# Editing a minibinder against a Streptomyces DUF6299 domain-containing protein

The target, a DUF6299 domain-containing protein or one domain of it: MRISARRMSLAAFSALAATTLFTAPAGATVFEHGISVRDAYVAHDGAVTLSGTYHCEQASPMGAMQIKASVAQEGGGRLSIGAEQVVCDGQERRWVANAPGAYANVHPGRATVTAELQEVRFSGLMPRSVTTVAQDARGVEVREH

The starting 68-residue binder: EYFVYIRRPGQPEEVMRFRNQRELENEPMPAGVHVYSVEYDPDYDAEYLFGKDENGIPVEIIIERRRP

Predicted structure:
Amino acid sequence: MRISARRMSLAAFSALAATTLFTAPAGATVFEHGISVRDAYVAHDGAVTLSGTYHCEQASPMGAMQIKASVAQEGGGRLSIGAEQVVCDGQERRWVANAPGAYANVHPGRATVTAELQEVRFSGLMPRSVTTVAQDARGVEVREH
Amino acid sequence: EYFVYIRRPGQPEEVMRFRNQRELENEPMPAGVHVYSVEYDPDYDAEYLFGKDENGIPVEIIIERRRP
């Protein structure tokens, strides 16, 4: 079974509300892996939270799946953050990436957030390759929380 | 040569020494550990592997390359 439809819809490449489910037009495809950027927040102490959604159909038996997110602002802030555990079971899931304020130069306002879903393959303890299997880059408004 | 440090909450740091990259490639990942993030620190020439064990407990593995 190439596509696992456990509890998910097939239309997962958009940030649109759940009121619209559709198969893309005749030239479109169903994506086996996907990731979307949704939100960015900065706390009063400077801590940054990035979040969005993702899905991946199949866990690699010989590798690990990870999410790398970054936020960049004109005039200053640039930060890269790894998201926590990634689960690849075909189900759409939320990813969250957090960085403490001591490392961030991020403030409320416009920013570009990039998220990459990556497969890391190992030989023993040695990471041998990193392959991006899905990505999204989106302008967002960083909100104070 | 390479030094590998394994850090688990509430436990002493484990340290292993490897002579070359081939020995690293032959050393298995600690049992039950799922790595979800890999970071490189150029200041220490070290790879940081952030993972979790079977019970969801954080495990940090640091692979530092050292030159004599």
């Amino acid at each position: 079974m190439r596509i696992s439809a456990r509890r998910m819809s097939l239309a997962a490449f958009s940030a649109l509300a759940a009121t619209t489910l559709f198969t893309a037009p005749a030239g479109a495809t169903v994506f086996e892996h996907g990731i979307s950027v949704r939100d960015a927040y900065v706390a009063h102490d400077g801590a940054v939270t990035l979040s969005g959604t993702y899905h991946c159909e199949q866990a690699s038996p010989m590798g690990a799946m990870q999410i790398k997110a970054s936020v960049a602002q004109e005039g200053g802030g640039r930060l890269s953050i790894g998201a926590e555990q990634v689960v690849c079971d075909g189900q759409e899931r939320r990813w969250v990436a957090n960085a403490p304020g001591a490392y961030a130069n991020v403030h409320p306002g416009r920013a570009t957030v990039t998220a990459e879903l990556q497969e890391v393959r190992f030989s023993g303890l040695m990471p041998r390759s990193v392959t991006t299997v899905a990505q999204d880059a989106r302008g967002v408004e960083v909100r104070e929380h | 040569e390479y030094f590998v440090y394994i850090r688990r909450p509430g436990q002493p740091e484990e340290v292993m020494r490897f002579r070359n990259q081939r020995e690293l490639e032959n050393e298995p990942m600690p049992a039950g550990v799922h790595v979800y993030s890999v970071e490189y620190d150029p200041d220490y020439d070290a790879e940081y592997l952030f993972g979790k064990d079977e019970n969801g407990i954080p495990v940090e593995i640091i692979i530092e390359r050292r030159r004599p």

The target's site included strand residues A64–K68, G82 and V120, a hairpin spanning F122–R128, and the loops A83–V86 and R2–S9. All structures and outcomes here are predictions, and none was tested experimentally. Each mutant was made from, and compared with, the template, meaning the best binder so far.

## Around the target's hairpin

The first mutant, E47W/K52R/I63L, altered the binder's fourth and fifth strands. The old residues had no dependable contacts, since the starting design could not be placed with confidence. According to the model, the edits increased binding, and all were carried forward. W47 lay against target P127 and L63 against target L125 and M126, while R52 grazed target Q85. Covering the greasy hairpin plausibly helped, though no edit could be credited alone.

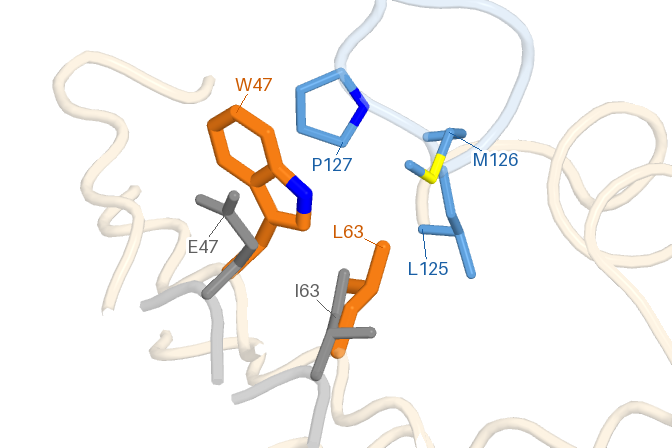
I63L and E47W near target L125, M126 and P127, with old side chains gray, new ones orange and target residues blue. Throughout, dashed lines are the polar contacts of just the one model drawn; the description keeps to bonds found in a majority of the models.

L63I reverted the leucine touching target L125 and M126. It brought no real shift in predicted binding, and the template stayed. I63 reached only L125, which binder F18 now also met. Either hydrophobic isomer apparently served.

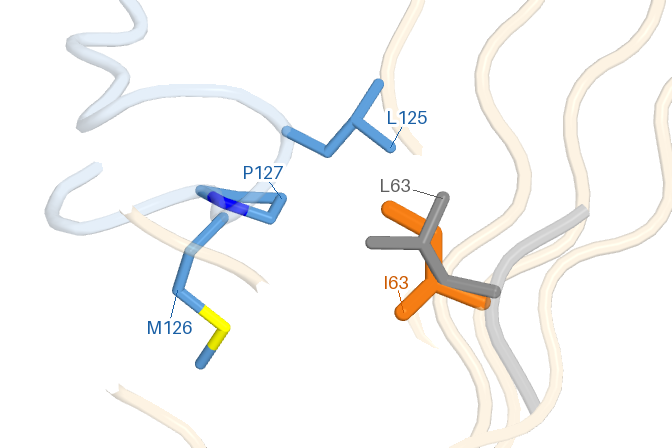
L63I near target L125, M126 and P127.

Q21S shortened a helix residue resting on target M126. Predicted recognition continued essentially unaltered, and the edit was left out. S21 and binder L63 both lacked contact with M126, suggesting that those contacts mattered little.

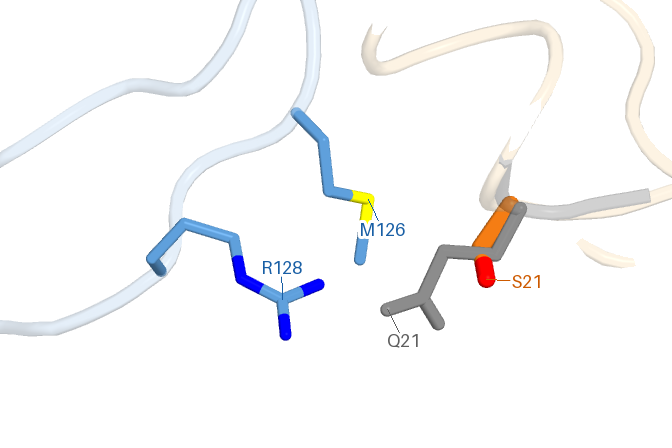
Q21S near target M126 and R128.

## The binder's sheet and the loop after its helix

G51A added a methyl group in the fourth strand, where glycine made no lasting target contact. In the model it increased binding, and it joined the template. A51 made no contact either, though binder V35 gained target A64 and binder L24 lost target M126. The contacts offered no clear explanation; alanine may have steadied the strand.

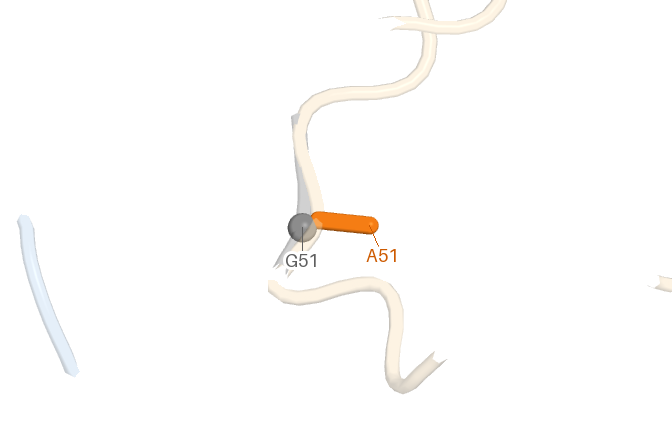
G51A, with no target residue close enough to draw.

V35D replaced a third-strand valine nestled against target A64 and F122. What followed was a decline in predicted binding, so valine stayed. The pose shifted, D35 only brushed target Q58, and binder E25 lost target S123 and G124. A carboxylate is costly to strip of water, which probably made it a poor fit for this nonpolar spot.

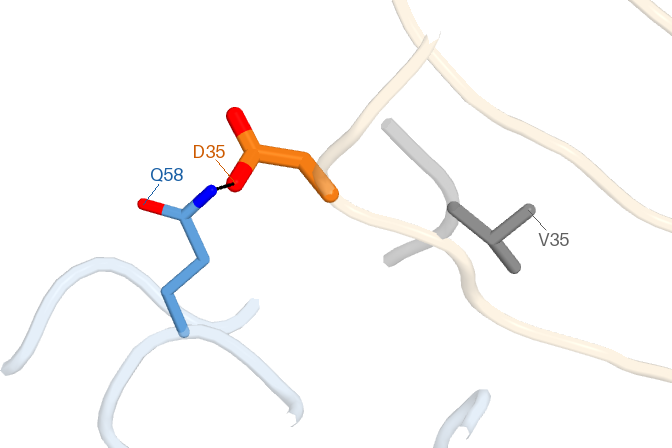
V35D near target Q58, with the old binder laid onto the new pose.

E27L/S37E/L63I came next. Binder E27 had touched target L125 and hydrogen-bonded to it backbone to backbone, S37 had hydrogen-bonded to target K68, and L63 had met target L125 and M126. Predicted recognition deteriorated, and the mutant was dropped. L27 and I63 kept those contacts and E37 formed a salt bridge with target K68, although binder V4 lost target L125. The cause was unclear, but a new salt bridge evidently did not guarantee a gain.

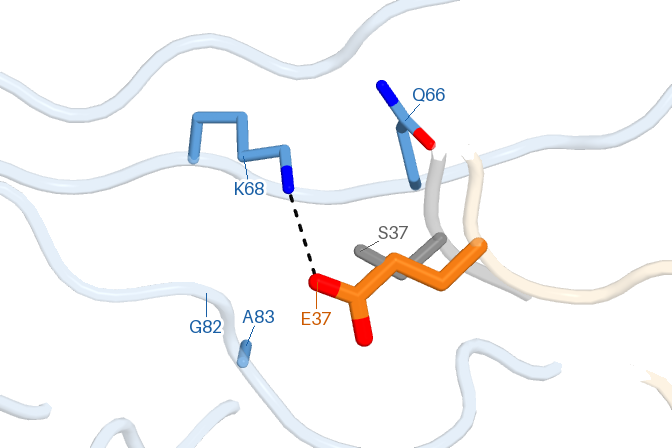
S37E near target Q66, K68, G82 and A83.

M29W enlarged a loop residue lying against target F122 and L125. According to the model, it decreased binding, and methionine was retained. W29 touched the same residues, but binder E27 lost its backbone bond to target L125, and binder V38 lost target F122 and P127. The rigid ring probably pushed its neighbors out of place.

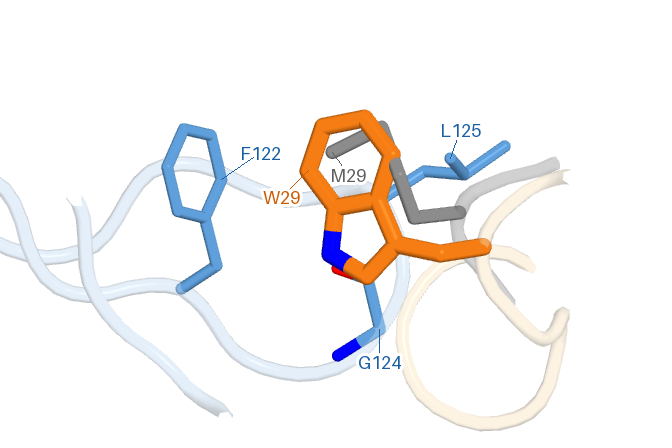
M29W near target F122, G124 and L125.

V35D/Y36F/V38G changed the third strand. Binder V35 had touched target A64 and F122, and Y36 target E84. V38 had formed backbone hydrogen bonds with target Q66 and K68 while contacting V120, F122 and P127. The result was a steep decline in predicted binding, and the mutant was discarded. It could no longer be placed reliably. V35D had already hurt alone, and glycine likely added to the damage by removing a hydrophobic anchor and loosening the strand.

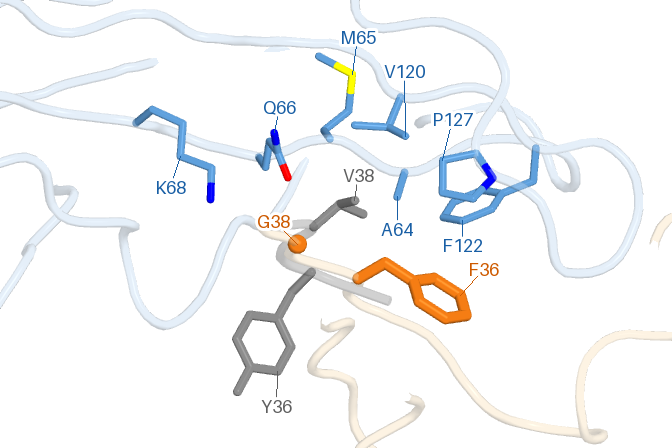
Y36F and V38G near target Q66, K68, V120 and F122, with the mutant laid onto the earlier pose.

L24F/E25H/M29S altered the helix and following loop. Binder L24 had held target L125 through contact and a backbone bond, and M29 had touched target F122 and L125. E25 had met target S123, bonded to the G124 backbone and formed a salt bridge with R128. Predicted recognition deteriorated sharply, so the template stood. No trustworthy pose emerged. Losing both a charge pair and hydrophobic cover may have released the hairpin, though the edits could not be separated.

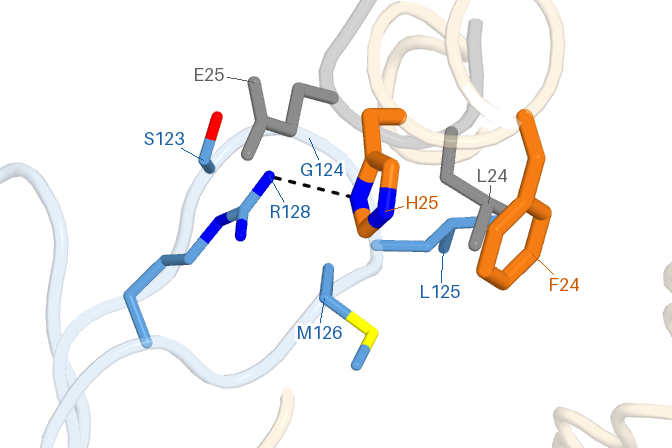
E25H and L24F near target S123–M126 and R128.

S37L replaced the serine hydrogen-bonded to target K68. In the model it increased binding, and it entered the template. L37 spread across target Q66, K68 and G82, and binder Y36 gained target Q85. Glutamine and lysine have hydrocarbon stems beneath their polar tips, and covering these probably outweighed the lost hydrogen bond.

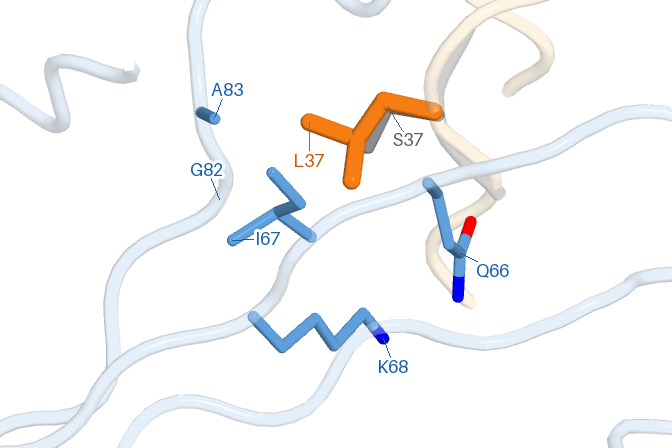
S37L near target Q66, K68 and G82.

## The hairpin's partners and the binder's periphery

In F18L/L49F/L63I, binder F18 had lacked a lasting contact, L49 had touched target F122, and L63 target L125. What came of it was an improvement in predicted binding, and all three edits were kept. F49 reached target F122, L125 and P127, while I63 still met L125 and L18 stayed clear. Binder L24 regained target M126, and binder V38 lost target P127. The broader ring at 49 was a plausible contributor, but was never tested alone.

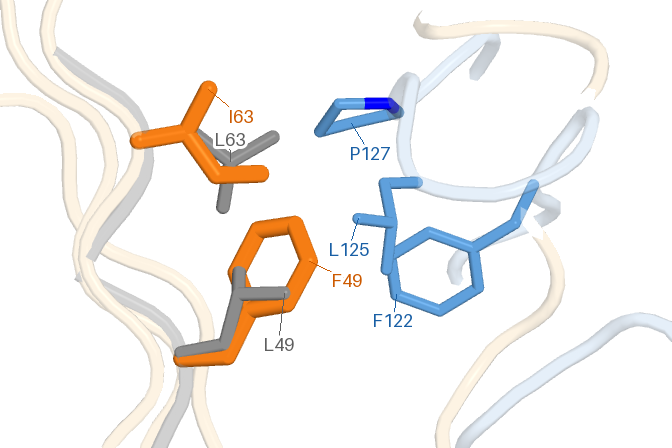
L49F and L63I near target F122, L125 and P127, with the old binder laid onto the new pose.

E14Q neutralized a second-strand residue with no regular target partner. Predicted recognition stayed about level, and the template was unchanged. Q14 found no partner either, so this charge seemed unimportant.

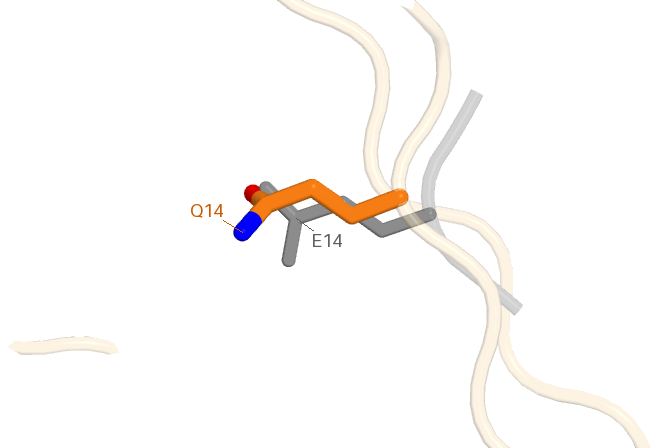
E14Q, with no target residue close enough to draw.

E25N/E27L/M29W returned to the helix and loop. Binder E25 had engaged target S123, G124, M126 and R128, E27 had bonded to the target's L125 backbone, and M29 had touched target F122 and L125. According to the model, binding decreased greatly, and the edits were set aside. The pose moved: N25 and W29 merely skimmed target L125, L27 lost contact, and binder V4 and L24 let go of L125. Losing the salt bridge to target R128 probably compounded the harm seen with M29W alone.

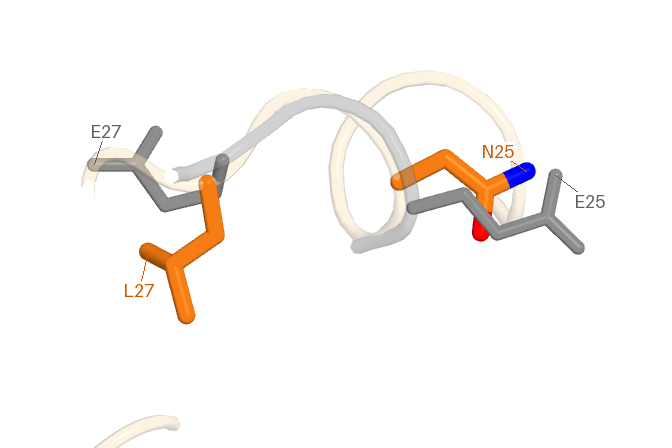
E25N and E27L, with the old binder laid onto the new pose and no target residue close enough to draw.

Q21I replaced a glutamine that by now only grazed target M126 and R128. It produced no appreciable shift in predicted binding and was not kept. I21 did settle against target M126, but as with serine, this peripheral position seemed to matter little.

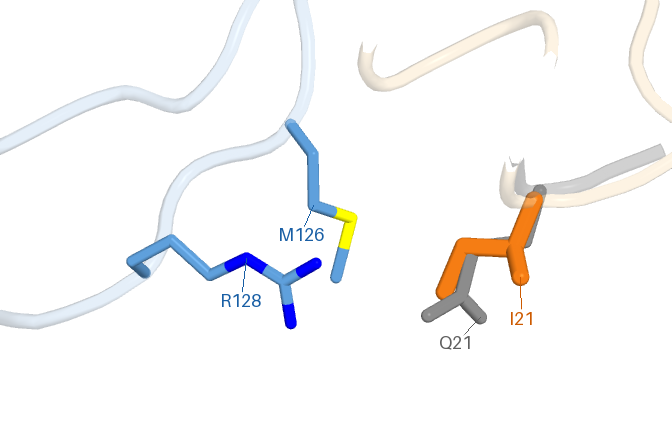
Q21I near target M126 and R128.

## Along the target's Q66–K68 strand

E39K reversed the charge of a residue that touched target M8 and formed a salt bridge with target K68. Predicted recognition deteriorated severely, and glutamate stayed. K39 held no contact, and binder E25, Y36 and L37 lost interactions with target S123, E84 and Q66, respectively. Trading attraction to K68 for repulsion likely unsettled the wider interface.

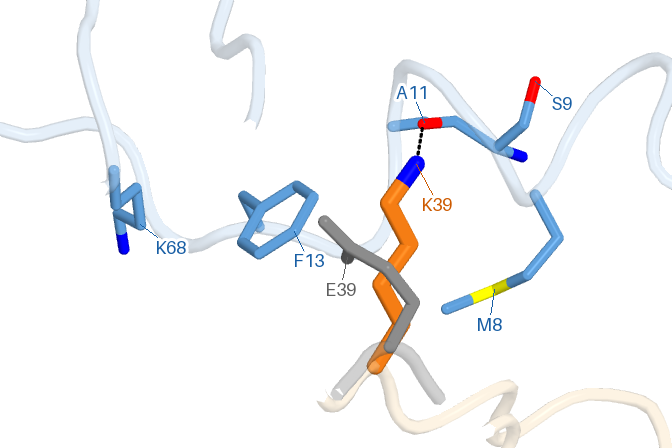
E39K near target M8, S9 and K68.

In Y36F/L37S/Y40D, binder Y36 had touched target E84 and Q85 and hydrogen-bonded to the E84 backbone. L37 had covered target Q66, K68 and G82, and Y40 had no stable partner. In the model, binding decreased, and the template was retained. F36 kept its neighbors but lost the hydrogen bond, S37 bonded to target K68 again, and D40 stayed clear. Undoing S37L probably explained part of the loss.

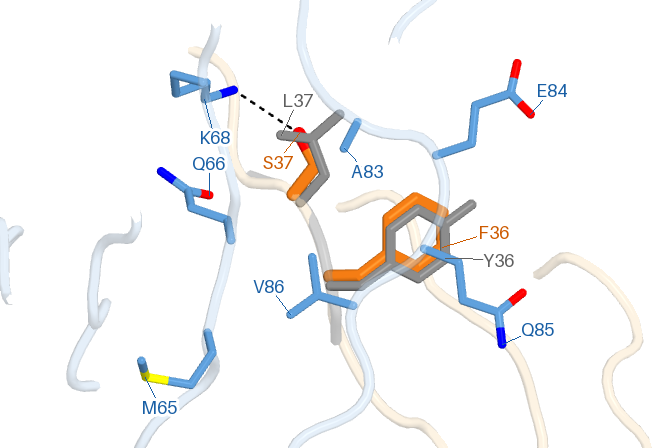
Y36F and L37S near target Q66, K68, E84 and Q85.

## What this target wants

The best design carried F18L/S37L/E47W/L49F/G51A/K52R. It had a confident modelled interface and was predicted to bind far better than the start.

Its sequence: EYFVYIRRPGQPEEVMRLRNQRELENEPMPAGVHVYLVEYDPDYDAWYFFARDENGIPVEIIIERRRP

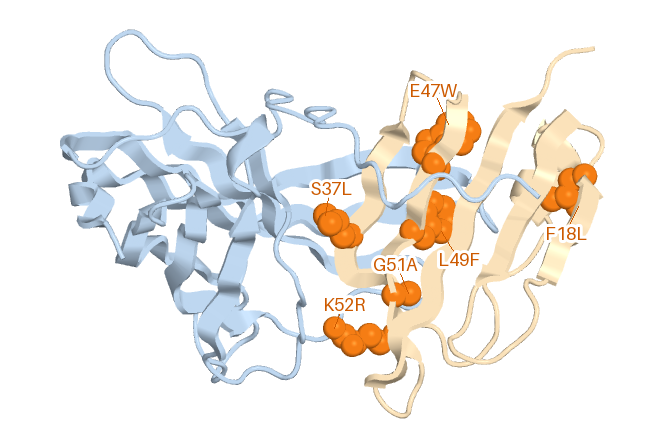
The final complex, with the target pale blue, the binder pale orange and side chains that differ from the start as orange spheres.

The predictions favored hydrophobic cover for target F122, L125 and P127, supplied by binder V4, L24, M29, W47, F49 and I63. Flexible methionine suited position 29, while 63 accepted leucine or isoleucine. The binder's helix and loop also gripped the hairpin's backbone through L24, E25 and E27.

Along the binder's third strand, they favored valine at 35 and leucine at 37. V38 bonded to the target's Q66 backbone and covered V120 and F122, while binder Y36 and R52 hydrogen-bonded to target E84 and Q85. Acidic binder residues met basic target ones: E39 with K68, E25 with R128, and D43 with R7. Of these pairs, only the first was probed by a single edit.

Away from the contacts, alanine was preferred to glycine at binder position 51, and the edits at 14 and 21 made little difference. The predictions argued against aspartate at 35, tryptophan at 29 and lysine at 39, and against combined edits that removed E25 or V38.